The starting design was a 70-residue helical minibinder directed at spermidine N(1)-acetyltransferase from Chloroflexota. All structures and binding outcomes described here were predicted, not measured.

Target sequence: MTINGTRIRLRRIERSDIPTFVRWFNDPEVRQGLLMYLPMSLAGEEKWFEHQVETDRLIFGIETLAGQLIGNLGIEPVDWKNRNAEIGIVIGEKEYWNQGYGTEAIVTVLRFMFTEMNLHRVMLRVFDFNHRAQRCYEKCGFVLEGRLRQSFYHQGQYCDELVMGLLRDDYLKDHPLA

Starting binder sequence: NNEIKALASQYRMLFKEYGFLLYLYNIIFNSGGDSEEDQELMRELMELMEEVMEKMEEVMEEMEEVIRAQ

Binder helix 1 made most of the interface. Its N-terminal end lay against target Q150 to Y153 and Y158, while its F20 sat among hydrophobic target residues including I13, F21, F25 and I59. Helix 2 ran past target P19, V22 and F25. Binder D38 formed a salt bridge with target R15, and binder E17 and E51 paired with target R31, which also lay near binder K55.

## Variant 1

Against the starting design, Y11->W + F20->I was predicted to give a far poorer binder and was discarded. The variant could not be placed reliably on the target. Binder Y11 had made no steady contact, so removing the F20 ring from its hydrophobic site was the likelier cause, although neither mutation was tested alone.

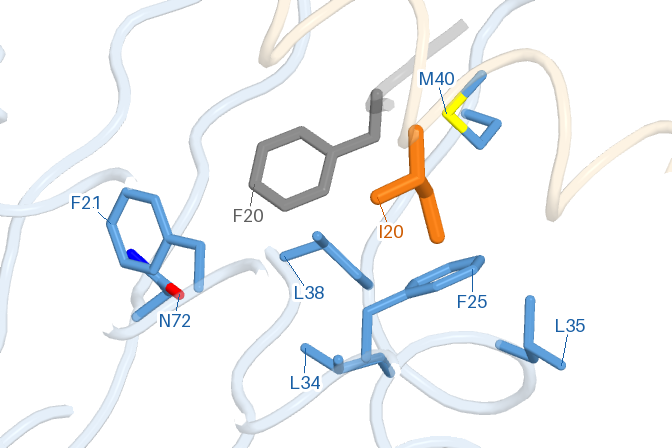
F20->I near target F21, F25, L38 and M40, with the old side chain gray, the new one orange and target residues blue. Only one of the repeated predictions is pictured each time, with dashes for its possible hydrogen bonds; only those that persist from model to model count as bonds in the text.

## Variant 2

N2->R + E17->K sharply reduced predicted affinity and was dropped. Binder N2 had hydrogen-bonded to target Q150, and E17 had paired with target R31. No dependable pose emerged, but lysine at 17 plausibly turned that charge attraction into repulsion.

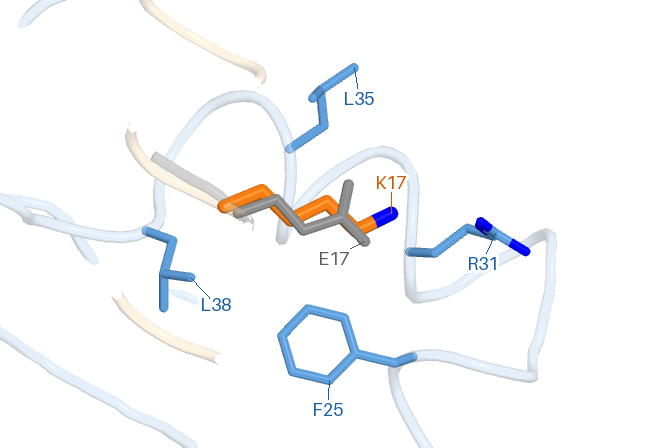
E17->K beside target F25, R31, L35 and L38.

## Variant 3

When the binder took on A6->W + N26->L, the result was a large loss of predicted binding, and the starting design was retained. Binder N26 had no stable contact, whereas A6 had nestled against target F152, Y153 and Y158. Tryptophan may have been too bulky there, though the variant's placement was uncertain.

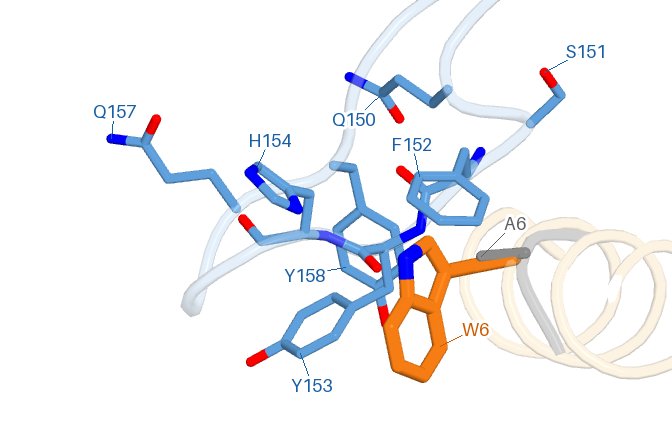
A6->W, overlaid on the earlier pose, near target F152, Y153 and Y158.

## Variant 4

S9->N + E17->L + K55->E made the modelled binder stickier toward the target, and this became the working design. Binder N9 kept serine's hydrogen bond to the target S151 backbone and added one to target E161. Binder L17 offered a nonpolar surface to target F25 but gave up the salt bridge to target R31. Binder E55 now paired with that arginine, replacing a like charge with an opposite one. The mutations may have complemented each other, but their shares of the gain were unresolved.

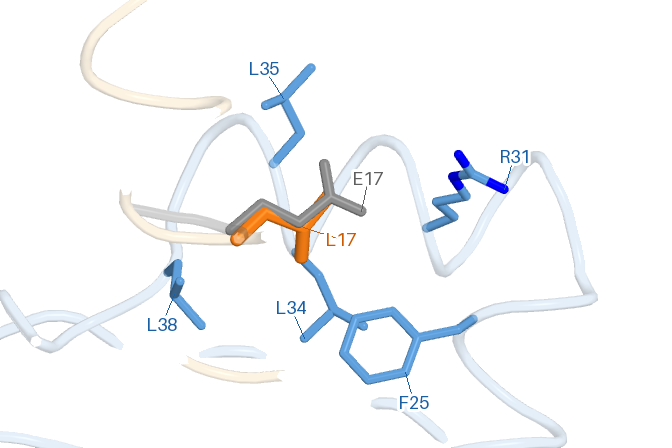
E17->L beside target F25, R31 and L35.

## Variant 5

Against the working design, L14->F + F20->W + I27->M lost heavily on predicted binding and was rejected. Binder L14 had touched target L35, I27 had touched target R15 and I18, and F20 had occupied the hydrophobic site. Larger rings at 14 and 20 may have crowded the interface, but there was no trustworthy pose to confirm it.

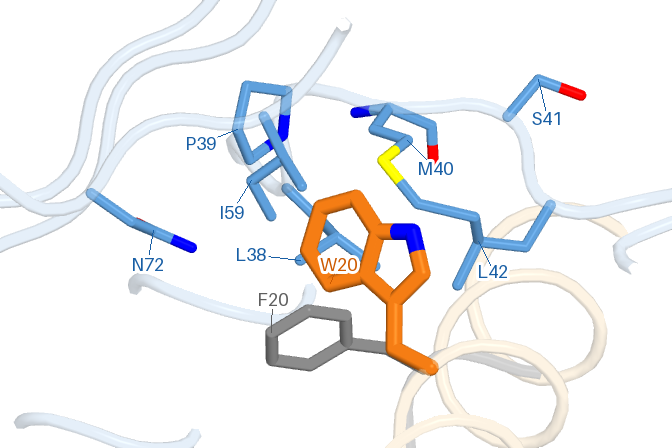
F20->W, overlaid on the earlier pose, near target L38, M40 and I59.

## Variant 6

F15->L + D38->L + E55->K was predicted to leave a much poorer binder and was set aside. The complex was poorly defined. Binder F15 had rested on target A43, while D38 and E55 had paired with target R15 and R31, respectively. Removing both acids and restoring a positive charge near target R31 offered a plausible explanation.

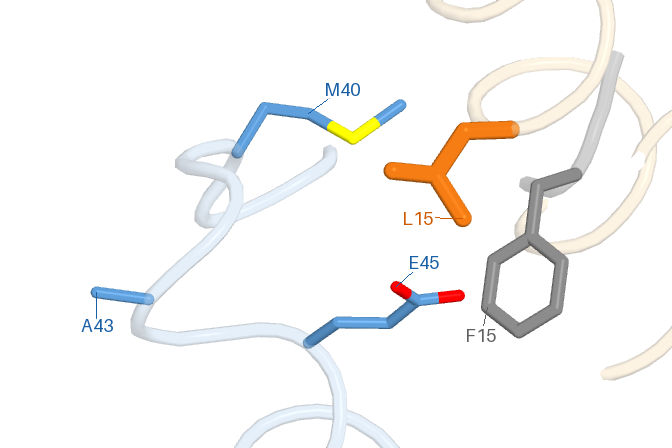
F15->L near target M40, A43 and E45.

## Variant 7

M13->V + G19->I + E55->Q greatly lowered computed affinity and was not kept. Binder V13 retained methionine's contact with target F152 but lost target L35, and neutral Q55 only grazed target R31, with no salt bridge. Binder I19 reached target W48, where glycine had only brushed target L42, but the added packing evidently did not compensate.

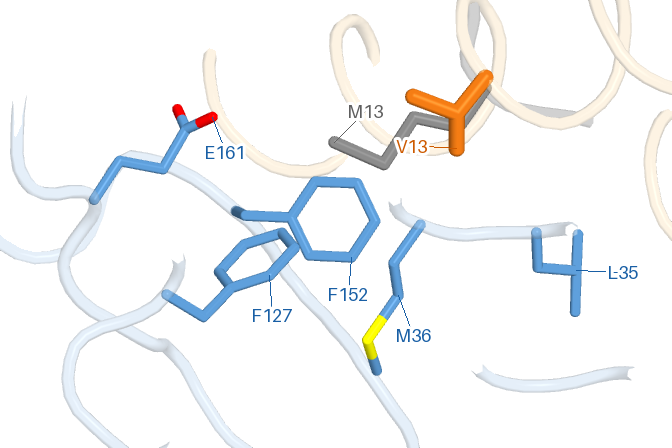
M13->V near target L35, F127 and F152.

## Variant 8

With Q10->M alone, the result was a large predicted loss of binding, so glutamine stayed. Binder Q10 had lain against target F152, and the variant had no reliable pose. Methionine is similar in size, suggesting that the polar amide mattered, but the earlier contact did not explain so large an effect.

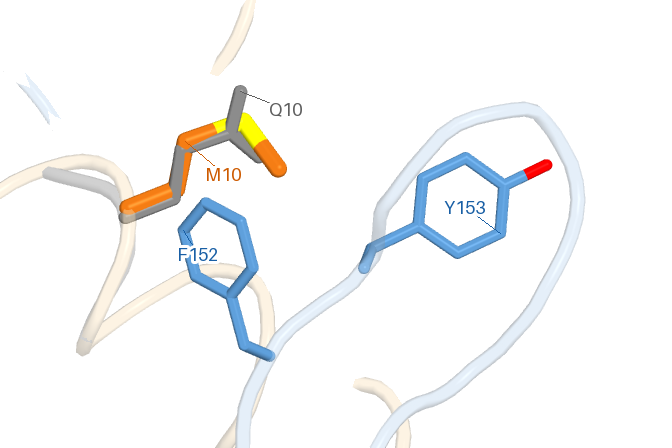
Q10->M, overlaid on the earlier pose, beside target F152 and Y153.

## Variant 9

N2->Q + I27->M + S31->E tightened the binder's predicted hold and was carried forward. Binder Q2 hydrogen-bonded to the backbone of target R149 and Q150, where asparagine had engaged only Q150. Binder M27 stayed against target R15 and exchanged target I18 for I13 and E14. Binder E31 formed a salt bridge with target R15, which serine had hardly reached. Any of these new contacts could have contributed.

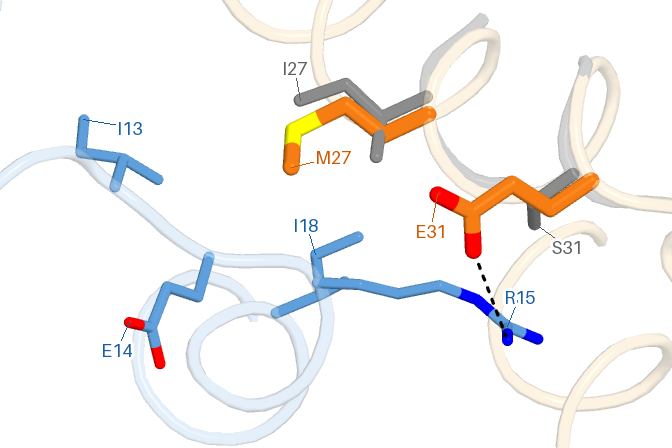
I27->M + S31->E beside target I13, E14, R15 and I18.

## Variant 10

F20->H + E55->W fell far behind the working design on predicted binding and was discarded. The more polar binder H20 kept target F21 but traded I13 and F25 for Y37, L38 and I59. Binder W55 leaned on target L35 instead of pairing with target R31. Poorer hydrophobic matching and the missing salt bridge were both credible causes.

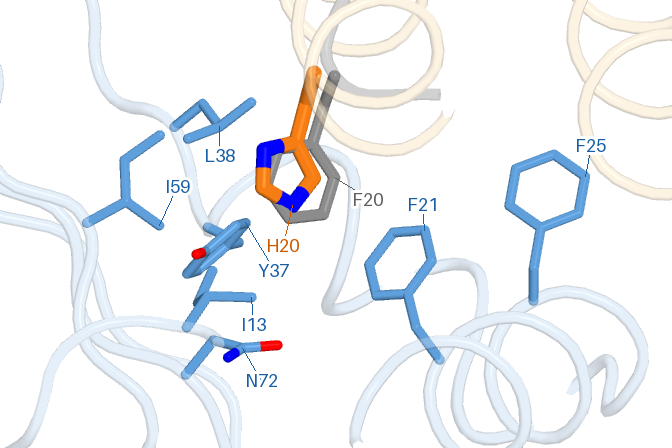
F20->H among target I13, F21, F25, Y37 and L38.

## Variant 11

K16->Y + V52->I + E55->G was expected to make a far weaker binder and was dropped. Binder Y16 kept target M40 and added target E54 and R57, while I52, like valine, only skimmed target R31. Glycine at binder position 55 abolished the salt bridge and may also have destabilized helix 2.

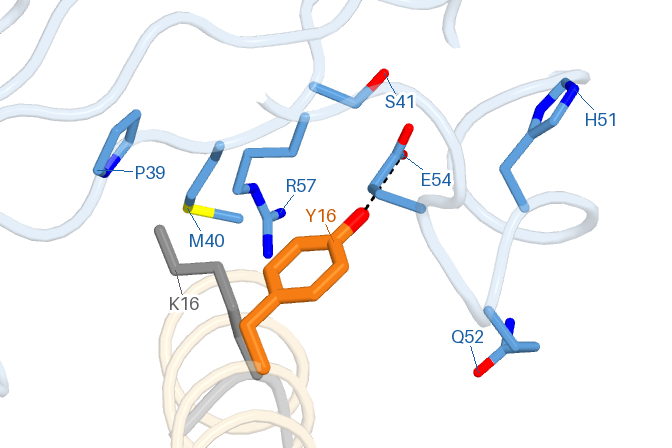
K16->Y near target M40, E54 and R57.

## Variant 12

M13->A + Y23->M enhanced predicted affinity and entered the working design. Binder A13 still touched target L35 and F152, though no longer F127, and binder M23 reached target A43 where tyrosine had lacked a steady partner. Binder A6 and Q10 gained hydrogen bonds to the target Y153 backbone. Alanine, smaller and more helix-favoring than the valine tried earlier, may have let the helix seat better, but its effect was not isolated.

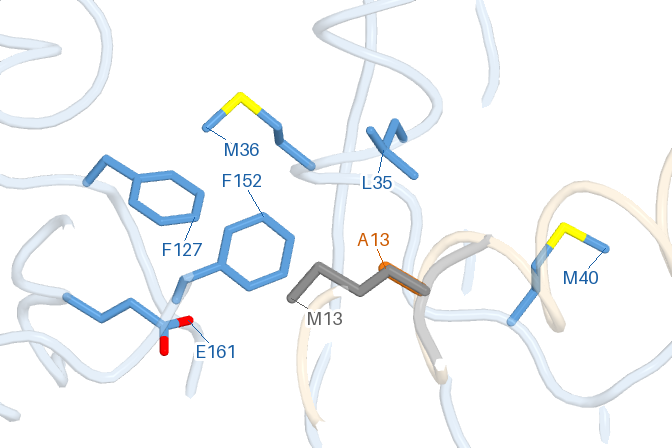
M13->A near target L35, F127 and F152.

## Variant 13

Taking on E31->Q + L41->D brought a large loss of modelled binding, and the pair was rejected. Binder Q31 held target R15 by a hydrogen bond in place of a salt bridge. Binder D41 lost target P19 and put a charge against nonpolar target I18, where shedding water was probably costly.

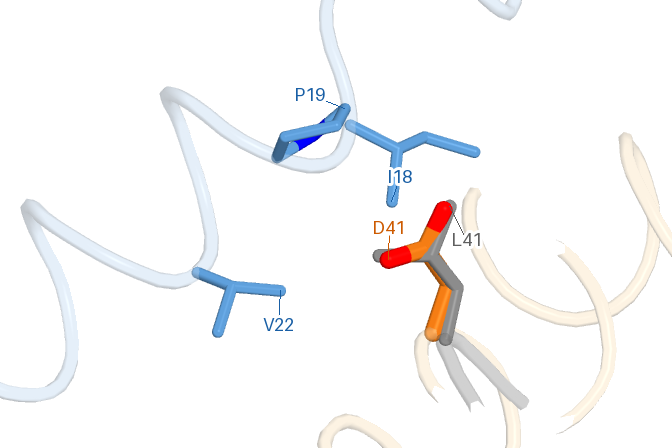
L41->D beside target I18, P19 and V22.

## Variant 14

Q2->R + L17->F + L48->R rendered the binder less sticky in the prediction and was not adopted. Binder R2 lost the backbone hydrogen bonds to target R149 and Q150, one possible cause. Binder F17 kept target F25 and L35 while swapping L34 for R31. Binder R48 stayed on target F25 but exchanged nonpolar contact with target V22 for a hydrogen bond to target N26.

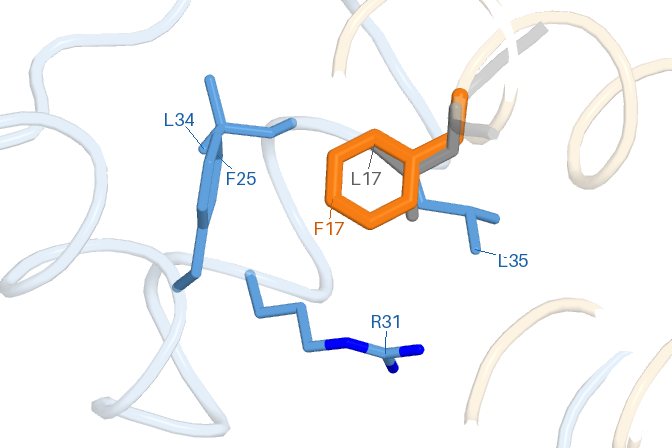
L17->F beside target F25, R31, L34 and L35.

## Variant 15

L21->Q beat the working design on predicted binding and was retained. Binder Q21 lay against target F25, as leucine had. Nearby, binder L17, F20 and L24 gained contacts with target R31, L38 and F25, respectively, although other contacts lapsed, including binder Q10's hydrogen bond to target Y153. The helix may have settled more favorably, since the contact at position 21 did not itself explain the gain.

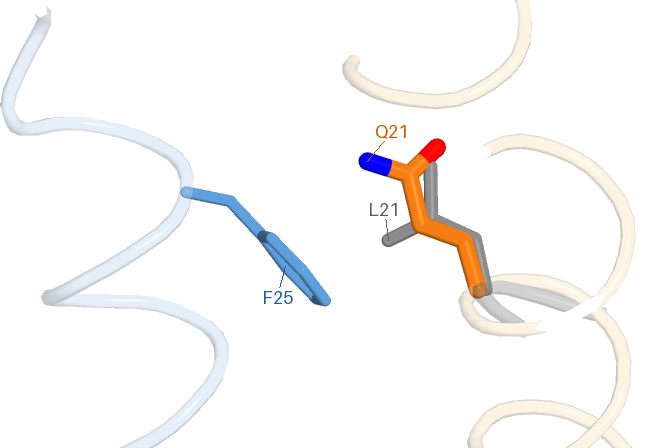
L21->Q beside target F25.

## Variant 16

A6->L + L17->Y + D38->G was predicted to leave a much poorer binder and was discarded. Binder L6 kept only target Y158 and lost the backbone hydrogen bond to target Y153, again suggesting little room there. Binder G38 could not form a salt bridge with target R15. Binder Y17 preserved leucine's contacts and added target L34, without rescuing the combination.

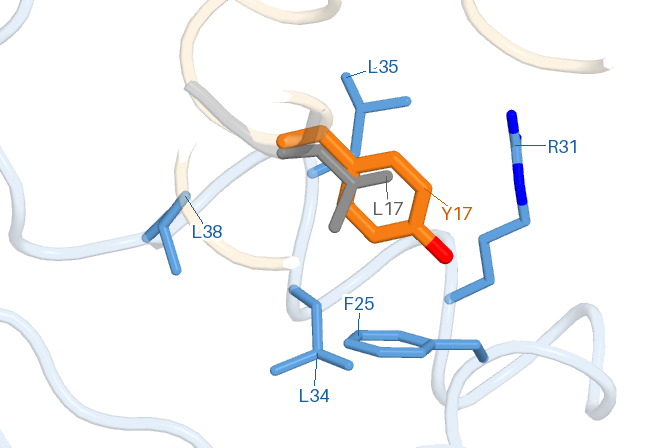
L17->Y beside target F25, R31, L34 and L35.

## Variant 17

E3->Q + K16->L + D38->R reduced computed affinity and was set aside. Binder Q3 and L16 still touched target Y158 and M40, respectively. However, binder position 16 lost its salt bridge to target E76, and position 38 lost its bridge to target R15, which pointed to weaker charge pairing as the cause.

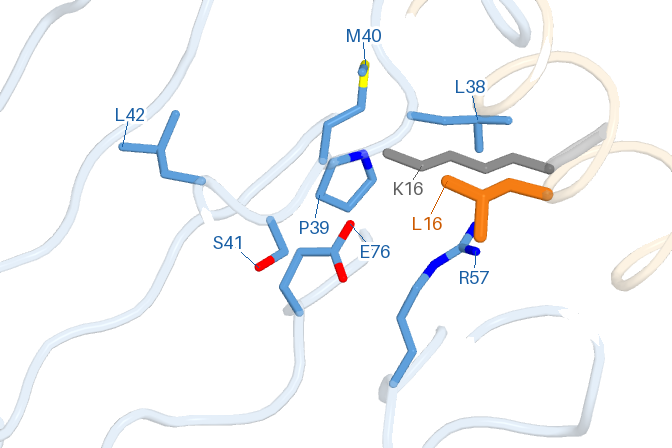
K16->L near target M40 and E76.

## Variant 18

With Q10->E + K16->N + E55->Y, the expected result was a loss of binding, and the working design stood. Binder E10 kept target Y153 and added F152. Binder N16 and Y55 hydrogen-bonded to the backbone of target M40 and Q155, respectively, but these bonds apparently did not replace the salt bridges to target E76 and R31.

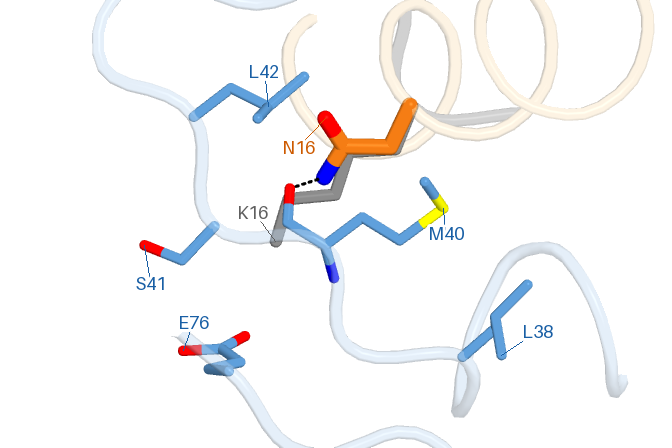
K16->N near target M40, S41 and E76.

## Final design and target preferences

The best design overall was variant 15, predicted to bind far better than the start, with a confidently modelled interface. It carried N2->Q + S9->N + M13->A + E17->L + L21->Q + Y23->M + I27->M + S31->E + K55->E.

Final binder sequence: NQEIKALANQYRALFKLYGFQLMLYNMIFNEGGDSEEDQELMRELMELMEEVMEEMEEVMEEMEEVIRAQ

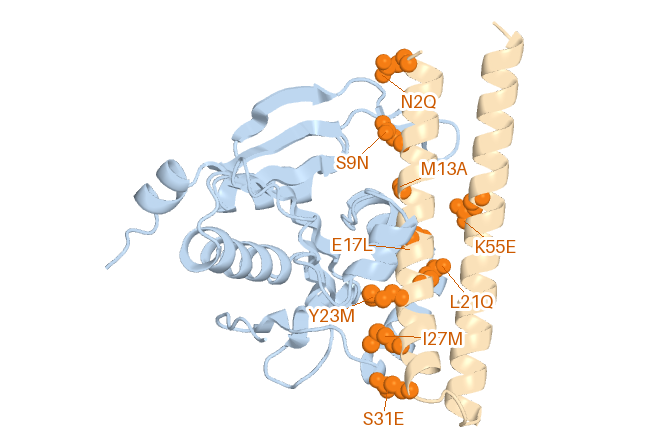
The final complex, with the target pale blue, the binder pale orange and side chains changed from the start as orange spheres.

The predictions favored a hydrophobic center, with binder F20 in the site around target F21 and F25, flanked by binder L17 and L24. On helix 2, L41, L45 and L48 covered target I18, P19, V22 and F25. Around this center they favored complementary charges: acids at binder 31 and 38 for target R15, an acid at 55 for target R31, and lysine at 16 for target E76. Along target R149 to Y153, they favored alanine at binder 6 and 13 and amide side chains at 2, 9 and 10.

Only the preferences for glutamine at binder 10 and 21 rested on single mutations, and the others were inferred from combinations and contacts. With that caveat, the predictions favored avoiding bulk at binder 6, replacements for F20, lysine or aromatic rings at 17, charges at 41 or 48, and loss of the acids at 31, 38 and 55.